# Substitutions at the interface between a nanobody and an actinomycete cyclase/dehydrase

Target, a cyclase/dehydrase from Actinomycetes (possibly one domain of it): MADRTESSIDIAAAPGSVLDVIADFEAYPQWAAEMKRATILSEDGDGWADEVEFQLDAGVIKDTYTLRYDWDVDEDGTGVVSWHLVQASMLKALDGSYALVAAGGGTRVTYKLLVDVKVPMLGMLKRKAEKAIVDTALKELKKRVEG

Starting nanobody: QVQLVESGGGLVQAGGSLRLSCAASGNLANVLGIGWYRQTPGSQRELVATIDYEGGRFAGNTNYVDSVKGRFTISGDNAKNTVYLQMSSLKPEDTAVYYCNLLRLLAPPSGLFLYWGQGTQVTVSS

Predicted structure:
């Protein structure tokens, strides 16, 4: 996975508990700022979310995008959850993954992300944006899980 | 809500100077940067310059496309949350609608939203 920005965090909870928070899309508005709604549009054969639509609401400015998820996880909650962009108005790419590994009685979560917008953006600002996204997302996930 | 209000466009002779302003207001939490883009009819918006924004303040890190280096300067006024584009040595090919753009971090997993102003016309006559 060349060219993806990544960061890791340790969460004081079992991998299954971390995975449950990641998979509970309908609860995202409770802890993810500006998330108005996350709606599971379809499920795979095992009942995991397949396509999820996200609605962001920043006042008069709104954005809607759809991701497709792949759940390569074991019964204990370890493994890899990944996604890619299906449809968006402003984004060209939003490919990412969480890797969950049991570590020290808790979970190490590694977040890898590639984001791109439909208008040109300097590579340095793009990488800064990706790093800010991954760091913030990991921090908020930890807060939600350990809460 | 984020609002961007551009001003300062107009008609100027080649070799002249013009200063554009972009006043940002509303919820500026998690803004990563503000930039200027420009567009001529029938073309895609072209990046001109960016300035980093961190912790409610403009950082000193700025970036420019090659075609404007040495002629354009982007700067910020933290007290007014206003970004400026100082354009000097203007050429007819700089004629375009100039748009202010704000890049904001939003909730995972998307995590990104682009806000645009309405644009301001710059016309450089020979």
């Amino acid at each position: 996975m060349a060219d993806r920005t990544e960061s890791s965090i340790d969460i004081a909870a079992a991998p299954g508990s971390v995975l449950d928070v990641i998979a509970d899309f309908e609860a995202y508005p409770q802890w993810a700022a500006e998330m108005k709604r996350a709606t599971i549009l379809s499920e795979d054969g095992d009942g995991w979310a397949d396509e999820v639509e996200f609605q962001l609401d920043a006042g008069v400015i709104k954005d809607t995008y759809t991701l497709r998820y792949d759940w390569d996880v074991d019964e204990d909650g370890t493994g890899v959850v990944s996604w890619h962009l299906v449809q968006a108005s402003m984004l060209k790419a939003l490919d990412g993954s969480y890797a969950l590994v049991a570590a020290g009685g808790g979970t190490r979560v590694t977040y890898k992300l590639l984001v791109d917008v439909k208008v040109p953006m300097l590579g340095m600002l793009k990488r800064k944006a990706e790093k800010a996204i991954v760091d913030t997302a990991l921090k908020e996930l930890k807060k939600r899980v350990e809460g | 809500q984020v609002q961007l209000v551009e001003s300062g466009g107009g008609l100027v002779q080649a070799g002249g100077s013009l200063r554009l302003s972009c006043a940002a207001s509303g919820n500026l939490a998690n803004v990563l940067g503000i930039g200027w883009y420009r567009q001529t009819p029938g073309s895609q918006r072209e990046l001109v310059a960016t300035i980093d924004y961190e912790g409610g303040r403009f950082a000193g890190n700025t970036n420019y496309v090659d075609s404007v280096k040495g002629r354009f300067t982007i700067s910020g006024d933290n007290a007014k949350n206003t970004v400026y584009l100082q354009m000097s040595s203007l050429k007819p090919e700089d004629t375009a609608v100039y748009y202010c753009n704000l890049l904001r971090l939003l909730a995972p997993p998307s995590g990104l939203f682009l806000y645009w102003g309405q644009g301001t016309q710059v016309t450089v006559s020979s």

The site comprised a target helix bearing Leu125, Lys128 and Ile133, a largely hydrophobic strand surface including Leu56, Tyr65 and Val117, and loops around Glu34 and Val119. The nanobody engaged it mainly through CDR3. Residues are numbered sequentially along each chain, without an antibody numbering scheme. All structures, and the effect of every substitution, were inferred from computational prediction rather than measured.

## The CDR3 tip and the target helix

The mutant combining p.Pro109Leu and p.Gly111Arg was predicted to bind more weakly than the starting design, which was retained. Pro109 had rested against target Phe54 and Leu67, while Gly111 had grazed Ile133. The mutant could not be placed reliably. Arginine may have been too large and polar here, but the two effects could not be separated.

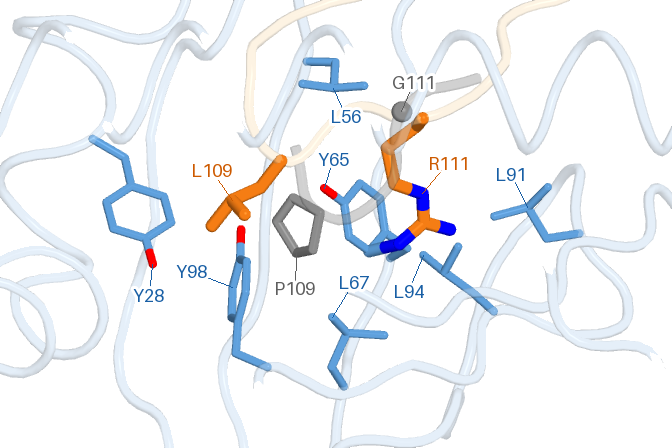
Substitutions p.Pro109Leu and p.Gly111Arg near target Tyr65, Leu67 and Leu91, with old side chains gray, new ones orange and target residues blue. These views use one predicted model apiece and draw its polar contacts as dashes; the text goes by what most predictions agree on, which may be fewer bonds.

In CDR2, p.Tyr53Leu was computed to be favorable and gave the best design so far. Tyrosine had only brushed target Lys128, whereas Leu53 hydrogen-bonded to it through the backbone. The smaller side chain perhaps helped indirectly, by letting the loop settle against the helix.

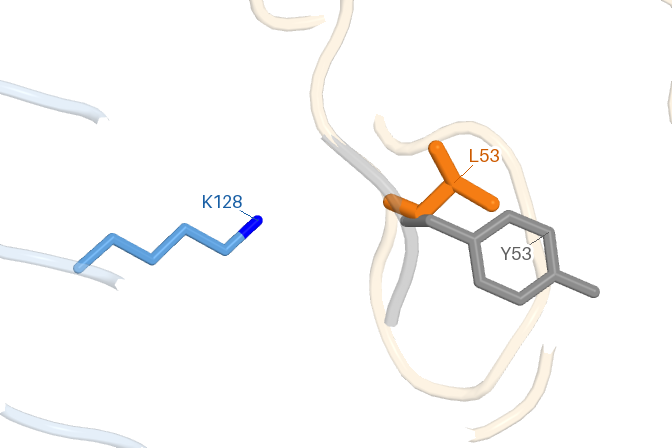
Substitution p.Tyr53Leu beside target Lys128.

The CDR1 mutant p.Gly33Lys was predicted to bind far more weakly and was discarded. Glycine had lightly touched target Leu125, and with lysine no dependable binding mode emerged. A long, positive side chain probably fitted poorly beside that leucine and the like-charged Lys128.

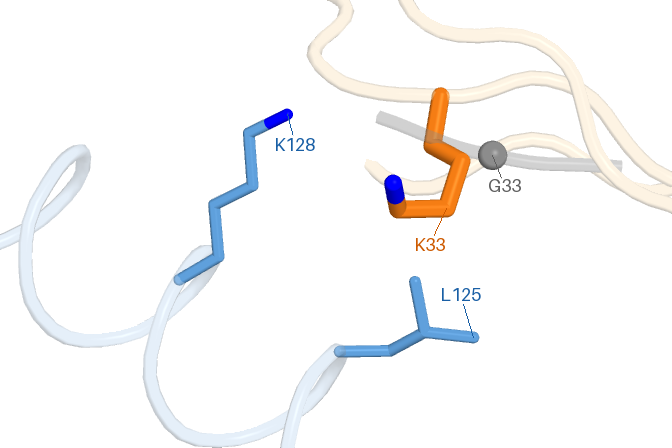
Substitution p.Gly33Lys near target Leu125 and Lys128.

The CDR3 substitution p.Leu112His was computed to be strongly unfavorable and was dropped. Leucine had nestled among target Val115, Ala129 and Ile133, while the mutant's position was uncertain. These hydrophobic neighbors presumably offered no partner for histidine's polar ring.

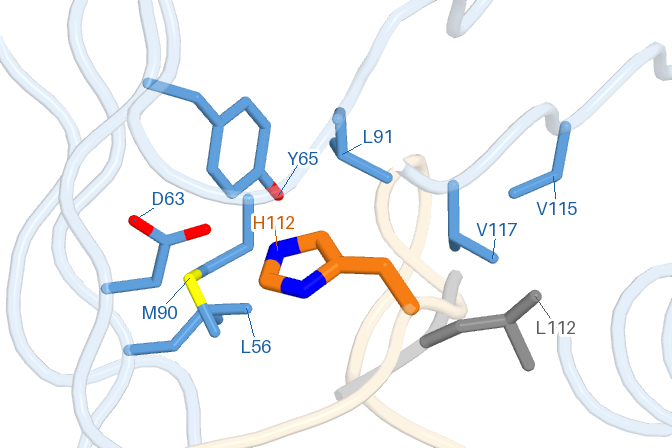
Substitution p.Leu112His near target Tyr65, Val115 and Val117.

## CDR3 along the target strands and loops

With p.Ala107Gly and p.Leu114Phe, the nanobody was predicted to bind more tightly, and both were carried forward. Ala107 had pressed against target Ala32, Ala33 and Glu34, whereas glycine made only glancing contacts. Phe114 kept leucine's contact with target Val117 and reached Val119 and Met121, and binder Leu106 gained Ile61. Wider hydrophobic coverage or a more flexible backbone could have accounted for the gain.

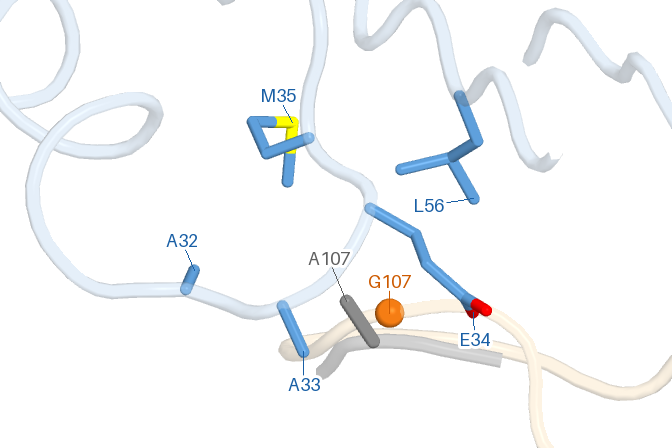
Substitution p.Ala107Gly beside target Ala32, Ala33 and Glu34.

The mutant p.Gly111Leu was predicted to bind more weakly than the best design so far and was set aside. Glycine had skimmed target Tyr65 and Ile133, whereas leucine lay against Leu56, Tyr65 and Leu91. Despite this and other new packing, binder Leu32 lost its backbone hydrogen bond to target Lys128, and Leu106 left Ile61. The added bulk may have shifted the nanobody.

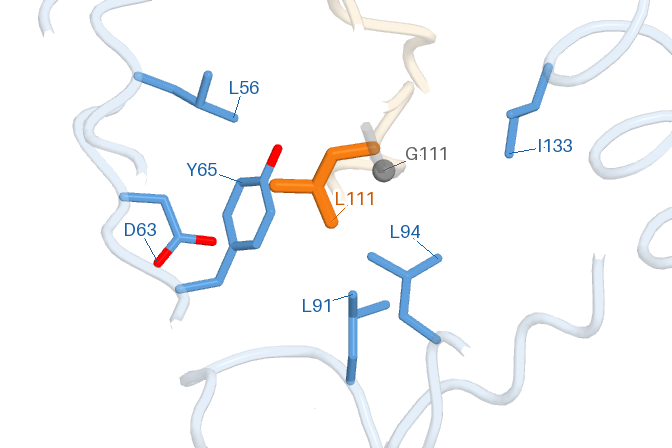
Substitution p.Gly111Leu near target Leu56, Tyr65 and Leu91.

An unfavorable effect was computed for p.Leu112Ile, so leucine stayed. Isoleucine kept no persistent contact in place of those with target Val115, Ala129 and Ile133, and neighboring Phe113 lost target Met90. Because these isomers differ chiefly in branching, the pocket appeared to select for shape as well as hydrophobicity.

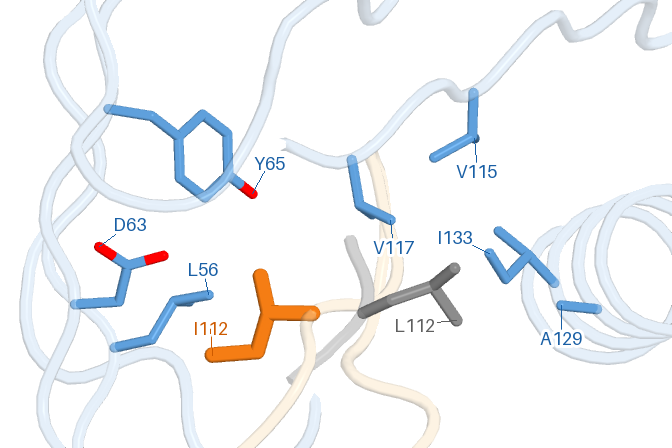
Substitution p.Leu112Ile near target Val115, Ala129 and Ile133.

## CDR2 and the aromatic pocket at the CDR3 tip

The mutant carrying p.Asp52Trp, p.Pro108Ala and p.Pro109Phe was predicted to bind more tightly and became the best design so far. Trp52 gave up aspartate's salt bridge with target Lys128 and lay against Met124 and Lys128. Where Pro108 had rested on target Ala137, alanine made backbone hydrogen bonds with Ala33 and Ala137, plausibly helped by an amide hydrogen that proline lacks. Phe109 exchanged proline's contact with target Phe54 for a pocket of Tyr28, Trp31, Ala32, Met35 and Ala137, a natural setting for an aromatic ring. No single substitution could be credited.

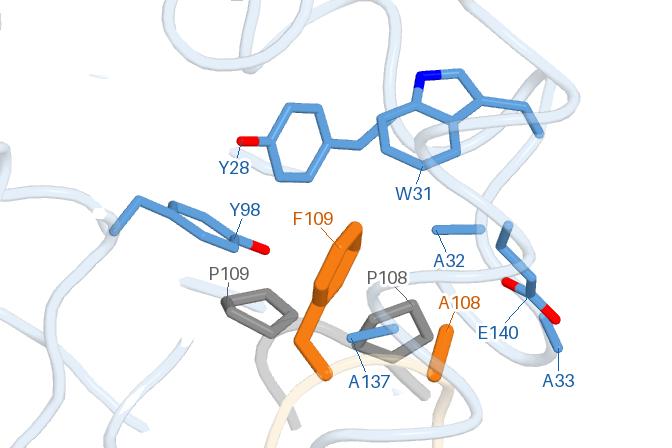
Substitutions p.Pro108Ala and p.Pro109Phe near target Tyr28, Trp31, Ala33 and Ala137.

Pairing p.Leu103Val with p.Phe109Tyr was computed to be unfavorable, and neither was kept. The shorter Val103 touched target Met121 instead of Val117 and Leu125. Tyr109 stayed in the pocket and gained a backbone hydrogen bond to target Tyr65, but lost Ala137. Binder Ala108 also lost its bond to target Ala33, and Leu112 left Val115 and Val117, suggesting that either substitution might have unsettled the loop.

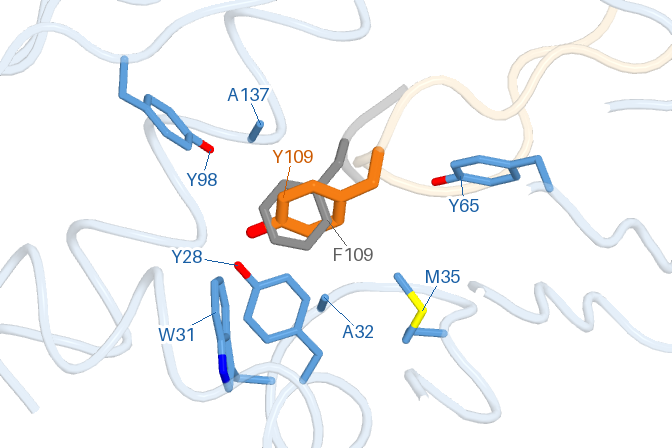
Substitution p.Phe109Tyr among target Tyr28, Trp31, Met35 and Tyr65.

For p.Trp52Asp, p.Gly107Ser and p.Ser110Gly together, predicted binding was essentially unchanged, and the best design so far stood. Asp52 restored the salt bridge with target Lys128 in place of tryptophan's packing. Ser107 traded glycine's backbone bond to target Glu34 for contact with Leu56, and Gly110 loosened serine's contact with Leu94. Binder Leu32 regained its bond to Lys128, but the Arg104 salt bridge to Glu34 and the Ala108 bond to Ala33 disappeared. Gains and losses may have canceled.

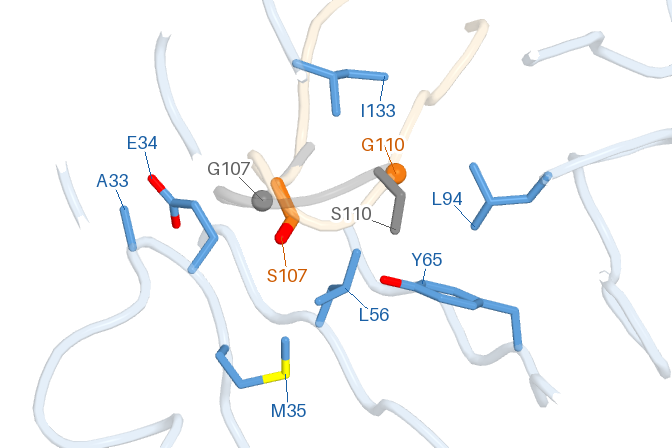
Substitutions p.Gly107Ser and p.Ser110Gly near target Glu34, Leu56 and Leu94.

## The flanks of CDR3 and the CDR1 contact

In this background, p.Gly111Leu was predicted to bind more weakly and was rejected. Leucine turned glycine's slight contacts into packing on target Tyr65 and Leu91. However, target Glu34 lost both its salt bridge with binder Arg104 and its hydrogen bond with Gly107, as though the side chain had displaced the loop.

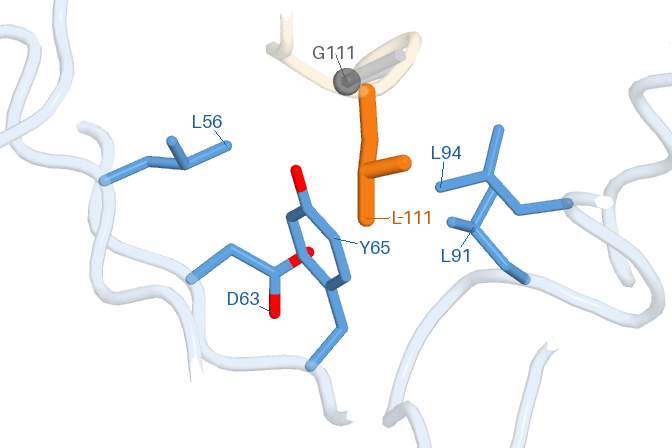
Substitution p.Gly111Leu beside target Tyr65 and Leu91.

The combination of p.Leu106Met, p.Gly107Pro and p.Phe114Tyr was computed to be highly unfavorable and was not retained. Met106 kept target Leu56 but exchanged Ile61 and Asp63 for Met35. Pro107 lay against target Thr136 and Glu140 without the bond to Glu34, and Ala108 lost its bond to Ala33. Tyr114 preserved phenylalanine's contacts except target Lys118. Proline's rigidity may have redirected the backbone, although its effect was not isolated.

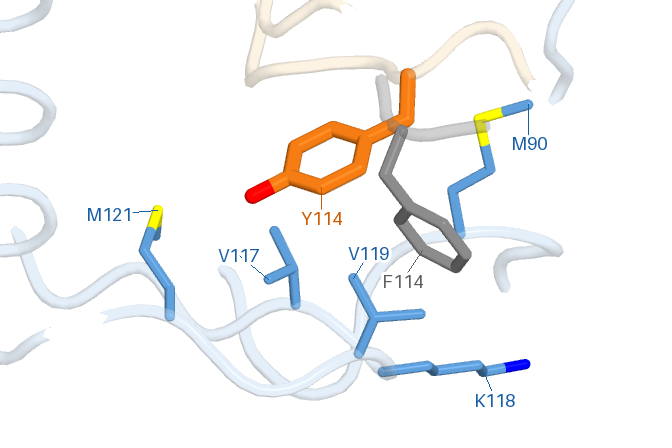
Substitution p.Phe114Tyr near target Met90, Val117, Lys118 and Val119.

Tighter binding was predicted for p.Gly33Ala with p.Leu105Met, and this mutant became the best design so far. Binder Ala33 packed against target Leu125, which glycine had only grazed, so a methyl group seemed to fit where lysine had not. Met105 kept leucine's contacts with target Ala132 and Ile133. Elsewhere, Ser110 gained target Tyr65 and Leu103 lost Val117. Either substitution could have contributed.

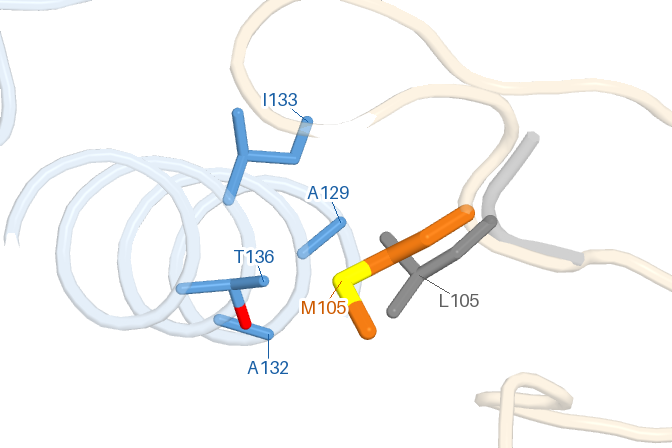
Substitution p.Leu105Met beside target Ala132 and Ile133.

The mutant with p.Ile34Met and p.Gly111Leu was predicted to bind more weakly and was discarded. Neither residue at binder position 34 touched the target consistently. Unlike glycine, Leu111 packed on target Leu56, Tyr65, Leu91 and Leu94, but backbone bonds from Ala108 to target Ala33 and from Phe109 to target Tyr111 were lost. This resembled the earlier leucine mutants, though an indirect effect of Met34 remained possible.

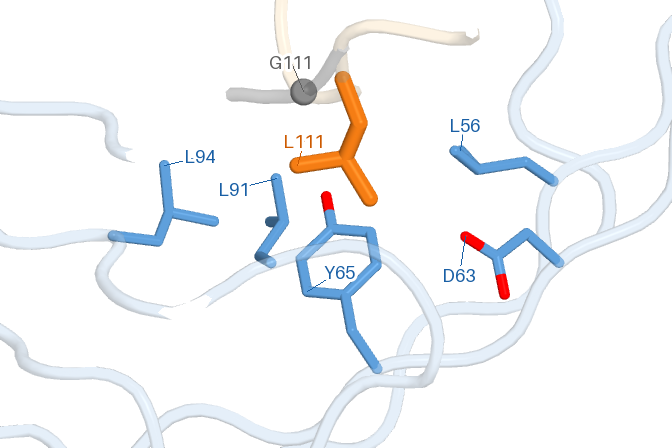
Substitution p.Gly111Leu among target Leu56, Tyr65, Leu91 and Leu94.

On its own, p.Gly107Ser was computed to be unfavorable, and glycine was kept. Serine replaced the bond to target Glu34 with one to the backbone of Ala33 and touched Leu56. Binder Ala108 lost both its packing and its hydrogen bond with target Ala33, and Arg104 left Ile61. Even a small side chain apparently altered how this segment met the target loop.

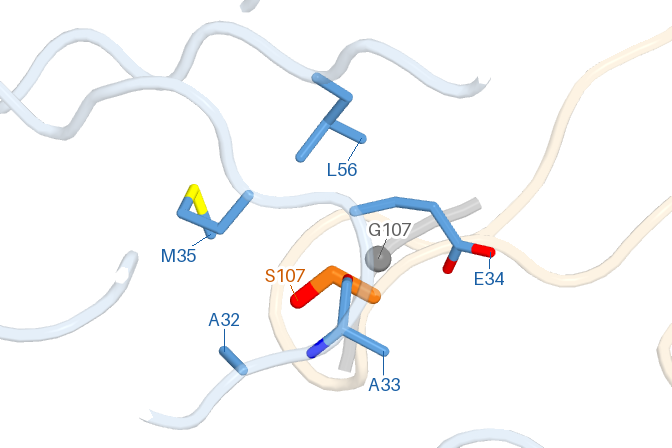
Substitution p.Gly107Ser near target Ala33, Glu34 and Leu56.

## The interface as a whole

The best design overall carried p.Gly33Ala, p.Asp52Trp, p.Tyr53Leu, p.Leu105Met, p.Ala107Gly, p.Pro108Ala, p.Pro109Phe and p.Leu114Phe. It was predicted to bind far more tightly than the starting nanobody, although its modelled interface was only moderately confident.

Final nanobody: QVQLVESGGGLVQAGGSLRLSCAASGNLANVLAIGWYRQTPGSQRELVATIWLEGGRFAGNTNYVDSVKGRFTISGDNAKNTVYLQMSSLKPEDTAVYYCNLLRMLGAFSGLFFYWGQGTQVTVSS

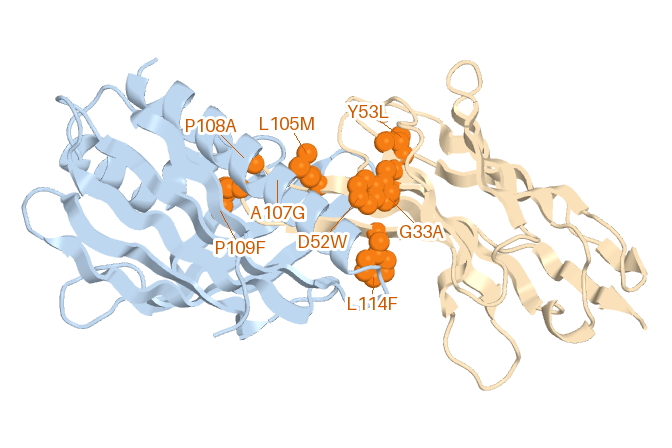
The final complex, with the target pale blue, the nanobody pale orange and side chains differing from the start as orange spheres.

The predictions favored a hydrophobic CDR3 of closely matched shape: Leu112 between target Val115 and Ile133, Phe109 by Tyr28 and Met35, Phe114 over Val117 and Val119, Leu106 on Leu56, and Met105 on Ala132 and Ile133. Of these, only Leu112 was tested alone. Small residues at binder positions 107 and 108 accompanied backbone bonds to target Ala33 and Glu34, supported by the Arg104 salt bridge. Along the target helix, the predictions favored binder Ala33 by Leu125 and Leu53 by Lys128, where Glu54 supplied a salt bridge. The advantage of tryptophan over aspartate at binder position 52 remained unresolved.

The predictions argued against lysine at binder position 33, histidine or isoleucine at 112, serine at 107 and, less conclusively, proline there. They consistently favored glycine at 111, where leucine added hydrophobic packing but cost hydrogen bonds elsewhere in the interface.